# A nanobody on the loops of a family 20 carbohydrate-binding module

The surface covered by the binder is made mostly of loops, with tryptophans, small aliphatic side chains and a glutamate within reach. It belongs to a carbohydrate-binding module family 20 domain-containing protein from Gammaproteobacteria, and the sequence here may be just one domain of that protein. The binder is a 124-residue nanobody (VHH). All structures and binding effects described here are computed, and none is measured.

Target sequence: ISFSCYNGYTTLGQSVYAVGSVAQLGNWAVESAVKLDPSQYPTWSATITVPAQQDVEWKCIKRDESDPTANLVWQSGSNNQFNSDNQTTTQGSF

Starting binder: QVQLQESGGGLVQAGGSLRLSCAASGRTISDLMIGWFRQAPGKEREFVATVMIALGITVYADFVKGRFTLSRDNAKNMVYLQMNSLKPEDTAVYYCGASEKLYVPSRPEYYDYWGQGTQVTVSS

The predicted pose of the binder on its target:
């Protein structure tokens, strides 16, 4: 599944991560979130393997690369959602 | 300053149900990471379930799925743990924990405030 986070404006040493309801997304623990790739900055993206046949909830976060609780910013609003059987992409935004 | 007070523990037969309550004061539960841990004698405090109301996120430990349900009453500033299908291995002191930081729901070192605990004993 291709995850994308839009409007991921960060400072030096801060990155955008995906965190969510499955173990592959850290079970909502910010220290276990998956770092995204900034090659299309300010859109951050990565392909992440998740369980088949499952509804997944997730959010974009910003946090420092060296300290998972430093400069933490959560995506506001409702959780992003997708079903891993029906979709190849999923998106969130700051 | 956040103060937490658990209630609702007791003795129950296997297969039975209990509802634990956590009364919070000092801050609205809407601003907190607040949830439940348990500790059996000689064991470490174990994560049960937590809610981060501001984020719309509820997290359960794997062993809890389908048996325990978190709920809340914002007007009373209370969080509840409905425990069904109780087993003797659920016997423990249950603690309500809270943090003003919404970081890591499953690890007790991220919680700054704790209640005194309520004993749950499940007999066969």
């Amino acid at each position: 599944i291709s995850f994308s986070c839009y409007n991921g404006y960060t400072t030096l040493g801060q990155s955008v991560y995906a965190v969510g309801s499955v173990a592959q997304l850290g079970n909502w623990a910010v220290e276990s979130a998956v770092k995204l790739d900034p090659s299309q900055y300010p859109t951050w993206s990565a392909t992440i393997t998740v369980p088949a046949q499952q509804d997944v909830e997730w959010k974009c976060i910003k946090r420092d690369e060296s300290d998972p609780t430093a400069n933490l910013v959560w995506q506001s609003g409702s959780n992003n959602q997708f079903n891993s059987d029906n979709q190849t992409t999923t998106q969130g935004s700051f | 300053q956040v103060q937490l007070q658990e209630s609702g523990g007791g003795l129950v037969q296997a297969g039975g149900s209990l509802r634990l309550s956590c009364a919070a004061s000092g801050r609205t539960i809407s601003d907190l990471m607040i949830g439940w841990f348990r500790q059996a004698p000689g064991k470490e405090r174990e994560f049960v379930a937590t809610v981060m109301i501001a984020l719309g996120i509820t997290v359960y430990a794997d062993f809890v799925k389908g048996r325990f349900t978190l709920s809340r009453d914002n007007a009373k500033n209370m969080v509840y743990l409905q425990m069904n299908s109780l087993k003797p291995e659920d016997t423990a002191v249950y603690y309500c924990g809270a943090s003003e930081k919404l970081y890591v729901p499953s690890r007790p070192e991220y919680y700054d405030y704790w209640g005194q605990g309520t004993q749950v004993t499940v007999s066969s």

Numbering runs sequentially along each chain and follows no antibody scheme. At the start, the binder's CDR2 rests on the target's tryptophans: Leu55 on Trp74, Val59 on Trp28, and Ile57 on both. In CDR3, Leu102 forms a backbone hydrogen bond to target Trp74. Binder Tyr103 pairs its backbone with that of target Val30, hydrogen-bonds to the backbone of Thr69, and packs against Thr69 and Leu72. Binder Val104 lies against target Ala29 and Glu31, and binder Pro105 against Trp28. Target Glu31 also takes a salt bridge from binder Arg107 and a hydrogen bond from binder Tyr110.

Every mutation below is in the binder. Each variant is built on and compared with the baseline, meaning the best design so far.

## CDR2 and CDR3 across the target's loops

Binding to the target, given Gly56→Val + Val104→Gly, is predicted to rise. Binder Gly56 only grazes target Asn79, whereas Val56 forms a backbone hydrogen bond to it. Gly104 gives up the valine's packing on target Ala29 and Glu31. Binder Tyr103 trades its backbone bond with target Val30 for packing against it, and binder Tyr110 loses its bond to Glu31. Valine may steady CDR2, or glycine may let CDR3 settle more easily, but their effects cannot be separated. Both mutations enter the baseline.

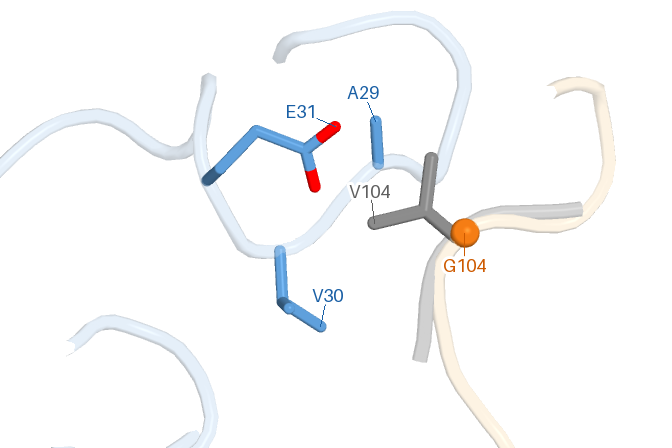
Val104→Gly beside target Ala29, Val30 and Glu31, with the old side chain in gray, the new one in orange and the target's residues in blue. In every panel, a dashed line is a polar contact in that particular model; the text counts only contacts that most of the models share.

For the Tyr103→Ser variant, the computed result is a large loss of binding relative to the baseline. The tyrosine packs on target Val30, Thr69 and Leu72, and with serine the model cannot place the binder reliably. Serine is too short to span those residues, and CDR3 as it stands in this baseline may depend on that packing. The mutation is set aside.

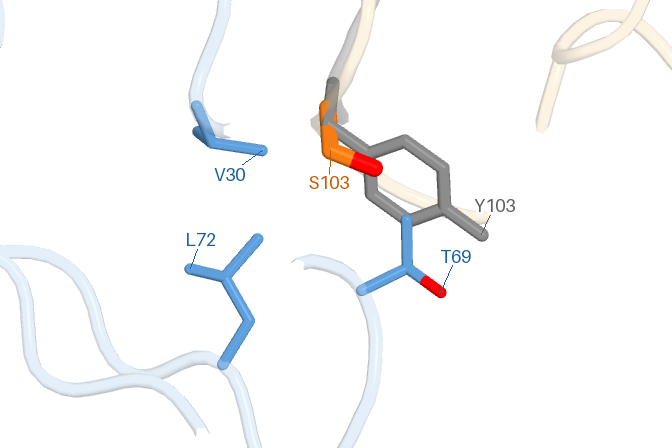
Tyr103→Ser with target Val30, Thr69 and Leu72.

With Leu55→Ile + Tyr110→Ser, the modelled association seems to deteriorate sharply. Binder Leu55 packs on target Trp74, while Tyr110 has no lasting target contact in this baseline. The variant has no dependable pose. Isoleucine branches closer to the backbone and may fit the tryptophan less well, or the tyrosine may help support CDR3. Neither mutation is kept.

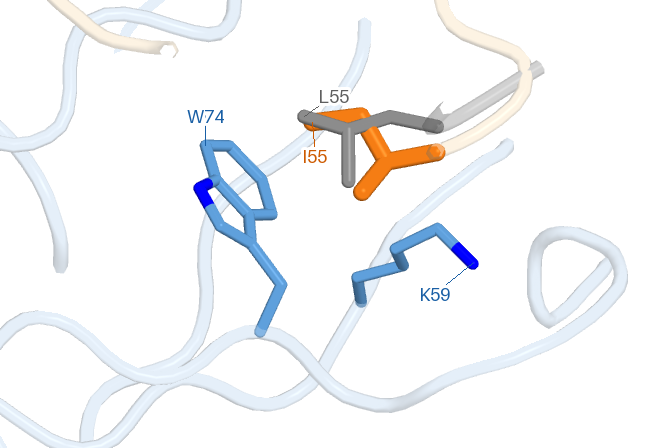
Leu55→Ile with target Lys59 and Trp74.

Per the model, Pro105→Ser probably boosts affinity for the target. The proline packs on target Trp28, whereas the serine hydrogen-bonds to target Glu31. Elsewhere in the binder, Met52 comes to pack on Trp74, Tyr103 recovers its backbone bond with Val30, and Tyr110 packs on Glu31, though Ile57 loses contact with target Lys59. Serine offers a hydroxyl and a backbone NH, both possible donors to a carboxylate and both absent from proline. That chemistry, along with a freer backbone, plausibly explains the gain. Ser105 joins the baseline.

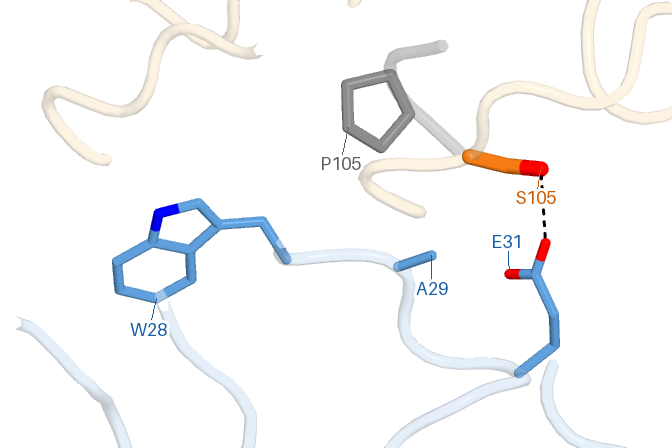
Pro105→Ser with target Trp28, Ala29 and Glu31.

Introduced into the baseline, Tyr103→Arg + Gly104→Asp produces a large predicted loss in binding. Binder Tyr103 holds its backbone bond to target Val30 and packs on Val30, Thr69 and Leu72, while Gly104 skims target Asn27, Trp28 and Ala29. No convincing placement emerges for the variant. Charged side chains may be costly to bury against these uncharged residues, and aspartate also needs room that glycine does not. The baseline stands.

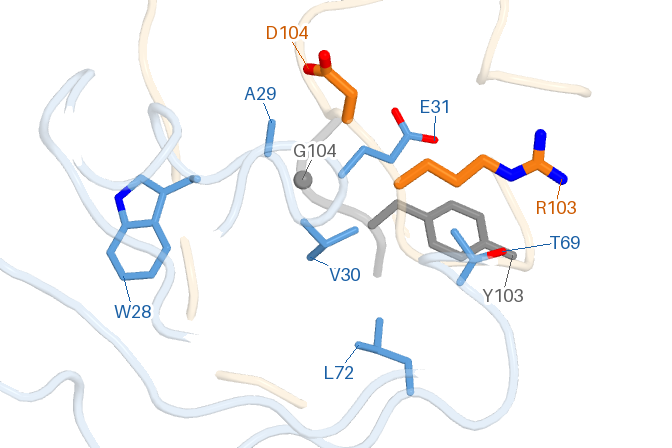
Tyr103→Arg + Gly104→Asp with target Trp28, Ala29, Val30, Glu31, Thr69 and Leu72.

Ile57→Tyr + Leu102→Ile seems to diminish predicted affinity greatly. In the baseline, binder Ile57 packs against target Trp28 and Trp74, and Leu102 bonds to Trp74 through its backbone. The variant's position on the target is uncertain, so its contacts cannot be read. A tyrosine ring may be too large for the space by the tryptophans, although the change at 102 could be responsible instead. Both are dropped.

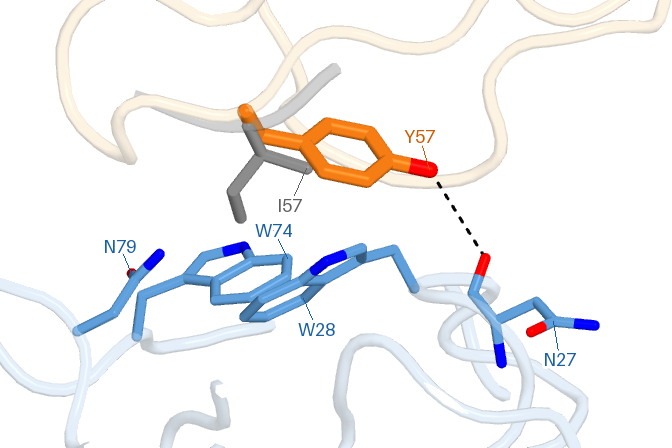
Ile57→Tyr with target Asn27, Trp28, Trp74 and Asn79.

## CDR2 against the tryptophans

Binding to the target, given Met52→Ala, is predicted to drop. The methionine reaches target Trp74, and alanine makes no stable contact. CDR3 is affected too: binder Tyr103 loses both its backbone bond and its packing with target Val30, and Ser105 loses its bond to target Glu31. A long, flexible, nonpolar side chain suits an indole ring, and this one may also help seat the neighbouring loop. Met52 stays.

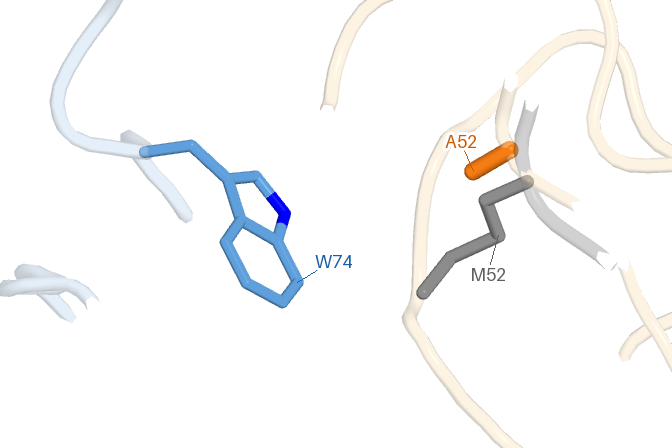
Met52→Ala with target Trp74.

For the Val59→Ser + Leu102→Ile variant, the modelled binding falls far below that of the baseline. Binder Ser59 still packs on target Trp28, as the valine does, and adds a hydrogen bond to the backbone of target Asn27. Ile102 keeps the backbone bond to Trp74. Binder Ile57 gains packing on target Lys59, and Gly104 a backbone pairing with target Ala29. Against this, the binder loses the packing of Met52 on Trp74, Tyr103 on Val30 and Tyr110 on Glu31.

This exchange does not readily explain so large a fall. Leu102→Ile is shared with the Ile57→Tyr variant, which makes it a suspect, but it is not tested alone. The baseline is unchanged.

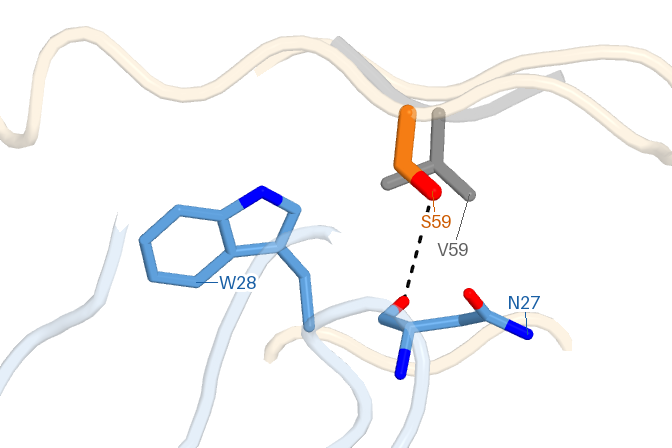
Val59→Ser with target Asn27 and Trp28.

With Leu55→Val + Ser106→Gly, the computed association seems to weaken. Binder Val55 keeps the leucine's packing on target Trp74 and adds a backbone hydrogen bond to target Lys59. Position 106 has no settled contact before or after. Meanwhile binder Met52 leaves Trp74, and the bonds from Tyr103 to target Val30 and from Ser105 to target Glu31 disappear. The shorter valine may shift CDR2, or the added glycine may loosen CDR3. Neither is carried forward.

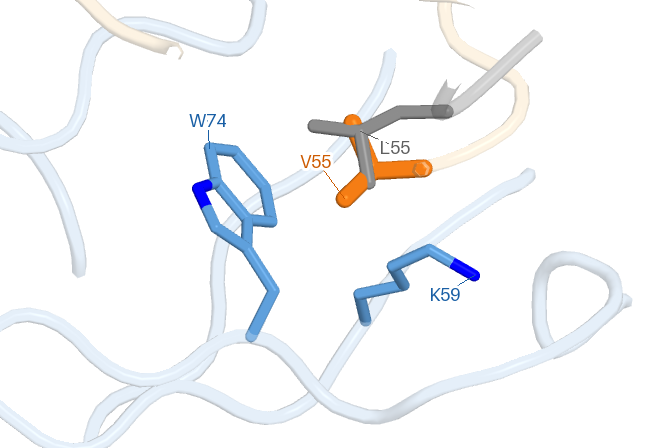
Leu55→Val with target Lys59 and Trp74.

Per the model, Leu55→Pro + Ser105→Asp probably lowers affinity by a wide margin. The mutations replace a leucine that packs on target Trp74 and a serine that hydrogen-bonds to target Glu31, and the model finds no pose it can trust. Proline restricts the CDR2 backbone, and aspartate would bring a negative charge next to the glutamate. Either could disrupt the fit, and the baseline keeps Leu55 and Ser105.

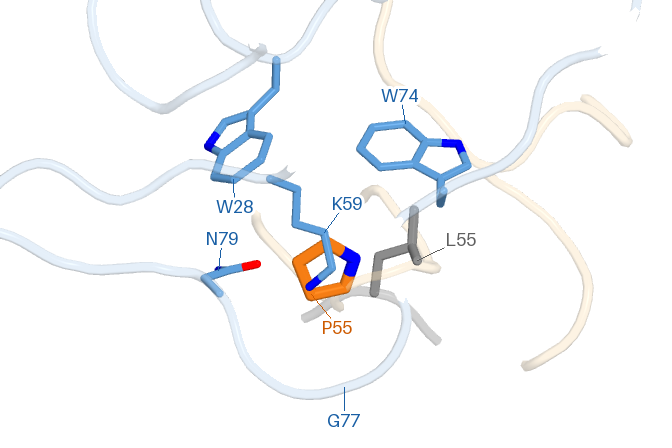
Leu55→Pro, with the variant laid onto the earlier design's pose, near target Trp28, Lys59, Trp74, Gly77 and Asn79.

## CDR3 beside Glu31

Introduced into the baseline, Arg107→His produces no net change in predicted binding. Binder Arg107 now only brushes target Glu31, without the salt bridge of the starting design, and histidine does the same. There is apparently little interaction here to lose. The baseline retains arginine.

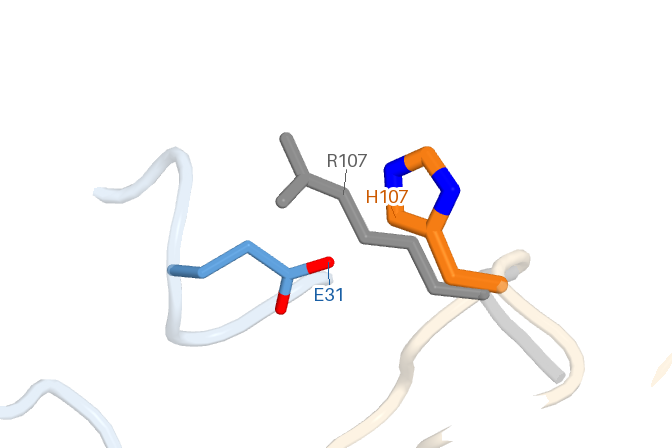
Arg107→His with target Glu31.

Arg107→Gln seems to leave modelled affinity intact. Glutamine, like arginine, makes only glancing contact with target Glu31. Since a neutral amide serves about as well, a positive charge at binder position 107 appears dispensable in this baseline. The mutation is not adopted.

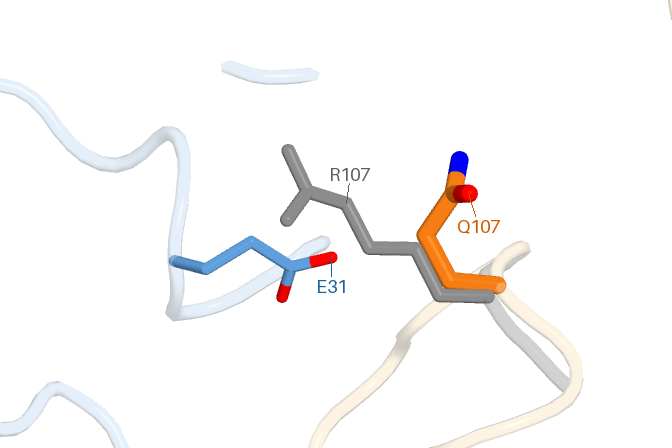
Arg107→Gln with target Glu31.

Binding to the target, given Ser106→Lys + Arg107→His, is predicted to decline. Binder Ser106 has no regular contact, while Lys106 just reaches target Asn27 and Glu31. His107 stays at the fringe of Glu31. Because the histidine alone is neutral, the lysine is the likelier cause, by itself or in combination. It forms no salt bridge with the glutamate, but the contacts do not show why it should hurt. The pair is discarded.

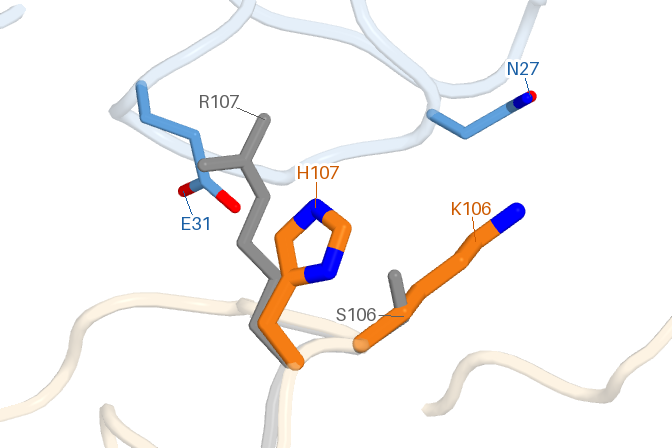
Ser106→Lys + Arg107→His with target Asn27 and Glu31.

## The stretch from Trp28 to Thr69 and Leu72

For the Tyr103→Ser + Arg107→Lys variant, the predicted result is a large gain in binding over the baseline. Binder Ser103 keeps the backbone pairing with target Val30 but gives up the tyrosine's packing on Val30, Thr69 and Leu72. Binder Lys101 now packs on target Thr69. Lys107, like the arginine, scarcely meets Glu31.

The same Tyr103→Ser mutation fares very badly in the earlier baseline, which has Pro105 and Arg107. Its effect therefore seems to depend on the rest of the loop. Perhaps, with Ser105 bonded to Glu31, the ring is no longer needed and its removal lets Lys101 approach. Lys107 is not tested alone, so the credit belongs to the pair, and both enter the baseline.

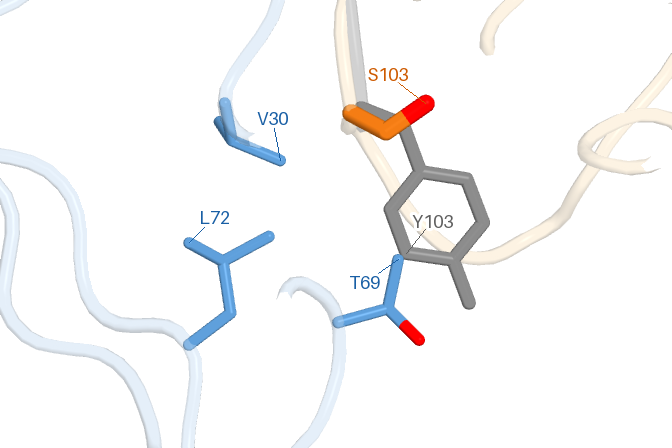
Tyr103→Ser with target Val30, Thr69 and Leu72.

With Ser103→Asn + Gly104→Met, the predicted association seems to worsen greatly. Binder Asn103 packs on target Thr69 in place of the serine's backbone bond with Val30. Met104 packs on target Trp28, which glycine only skims. In CDR2, Val56 regains a backbone bond to target Asn79 and Ile57 packs on target Lys59. CDR3, however, loses the contact of Lys101 with Thr69 and those of Ser105 and Tyr110 with Glu31. The added bulk may push the loop out of register. Ser103 and Gly104 remain.

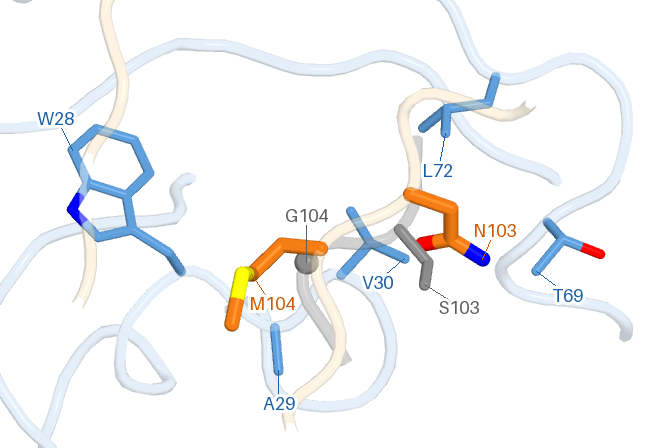
Ser103→Asn + Gly104→Met with target Trp28, Ala29, Val30, Thr69 and Leu72.

Per the model, Ile57→Leu + Lys101→Arg probably reduces affinity. Binder Leu57 packs on target Trp28 and Trp74 just as isoleucine does, and Arg101 keeps the packing on target Thr69 while adding a hydrogen bond to it. These contacts do not account for the loss, which may reflect finer differences in shape. Neither mutation is retained.

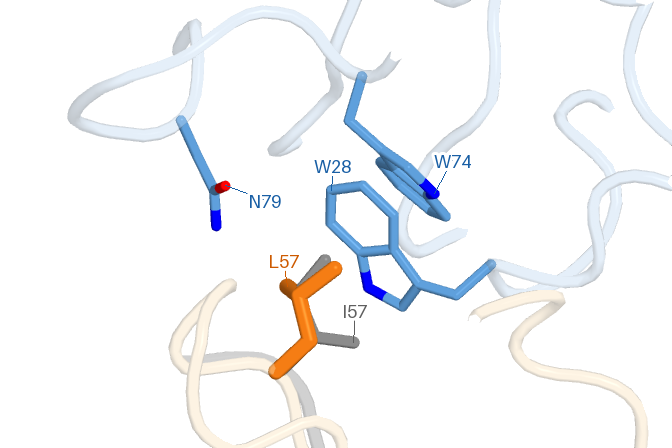
Ile57→Leu with target Trp28, Trp74 and Asn79.

Introduced into the baseline, Gly104→Trp produces a large loss in computed binding. Where glycine lightly touches the target, binder Trp104 hydrogen-bonds to the backbone of Asn27 and Trp28 and packs on Trp28 and Ala29. Binder Val56 also regains its bond to target Asn79. Yet Ser103 loses its backbone pairing with target Val30, Lys101 leaves Thr69, and Tyr110 leaves Glu31. This single mutation suggests that a large side chain at 104 makes its own contacts at the expense of the rest of CDR3. Gly104 stays.

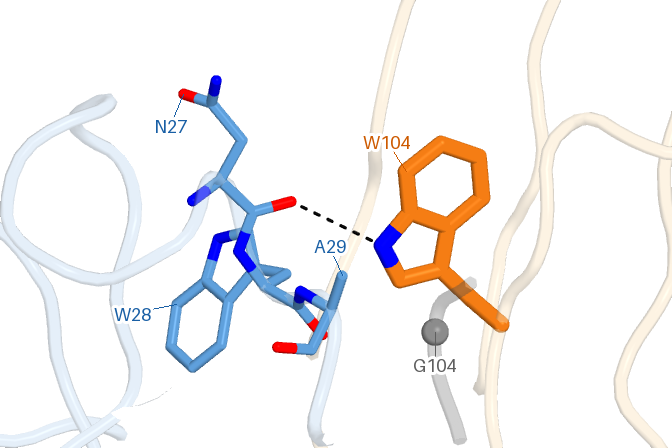
Gly104→Trp with target Asn27, Trp28 and Ala29.

## The assembled interface

The best design overall is the baseline established by Tyr103→Ser + Arg107→Lys. Relative to the start it carries Gly56→Val + Tyr103→Ser + Val104→Gly + Pro105→Ser + Arg107→Lys. It is predicted to bind far better than the starting binder, and its interface is modelled with confidence.

Final binder: QVQLQESGGGLVQAGGSLRLSCAASGRTISDLMIGWFRQAPGKEREFVATVMIALVITVYADFVKGRFTLSRDNAKNMVYLQMNSLKPEDTAVYYCGASEKLSGSSKPEYYDYWGQGTQVTVSS

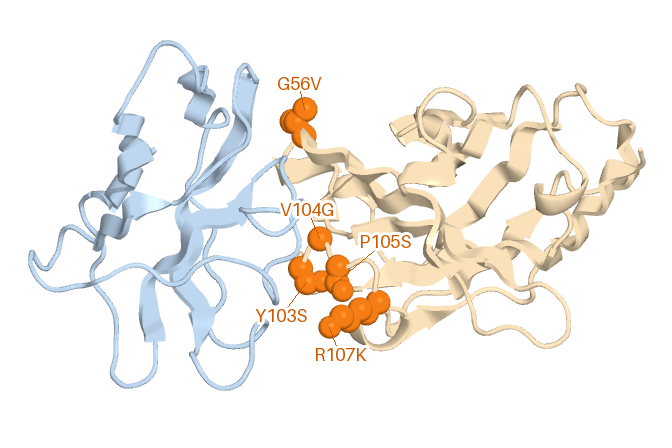
The whole final complex, with the target in pale blue, the binder in pale orange and the side chains that differ from the start as orange spheres.

## What this target wants from a binder

The predictions favor aliphatic cover for the target's tryptophans: binder Met52 and Leu55 on Trp74, Val59 on Trp28, and Ile57 on both. The evidence is most direct for Met52, where shortening to alanine alone lowers predicted binding. Positions 55, 57 and 59 change only alongside other mutations, but even variants with conservative swaps there fare worse. Val56 comes in with Gly104, and its own contribution is unresolved.

In CDR3, the predictions favor small residues and backbone hydrogen bonds. Binder Leu102 bonds to target Trp74 and Ser103 to target Val30, both through the backbone. Gly104 leaves room beside target Trp28 and Ala29, and Ser105 supplies a neutral hydrogen-bonding partner for Glu31. On either side, binder Lys101 packs on target Thr69, and Tyr110 on Glu31 and Thr69. Serine at 103 is favored only in the company of Ser105 and Lys107. Position 107 makes little contact and, in the Tyr103 baseline, tolerates histidine or glutamine.

The predictions argue most clearly against bulk at binder position 104 and against shortening Met52. From paired mutations, they also caution against charges at 103 and 104, an acid at 105 facing target Glu31, proline at 55, isoleucine at 102, and glycine or lysine at 106. Several variants add a hydrogen bond and still lose predicted affinity, so the model favors keeping both loops seated together over gaining a contact at any one position.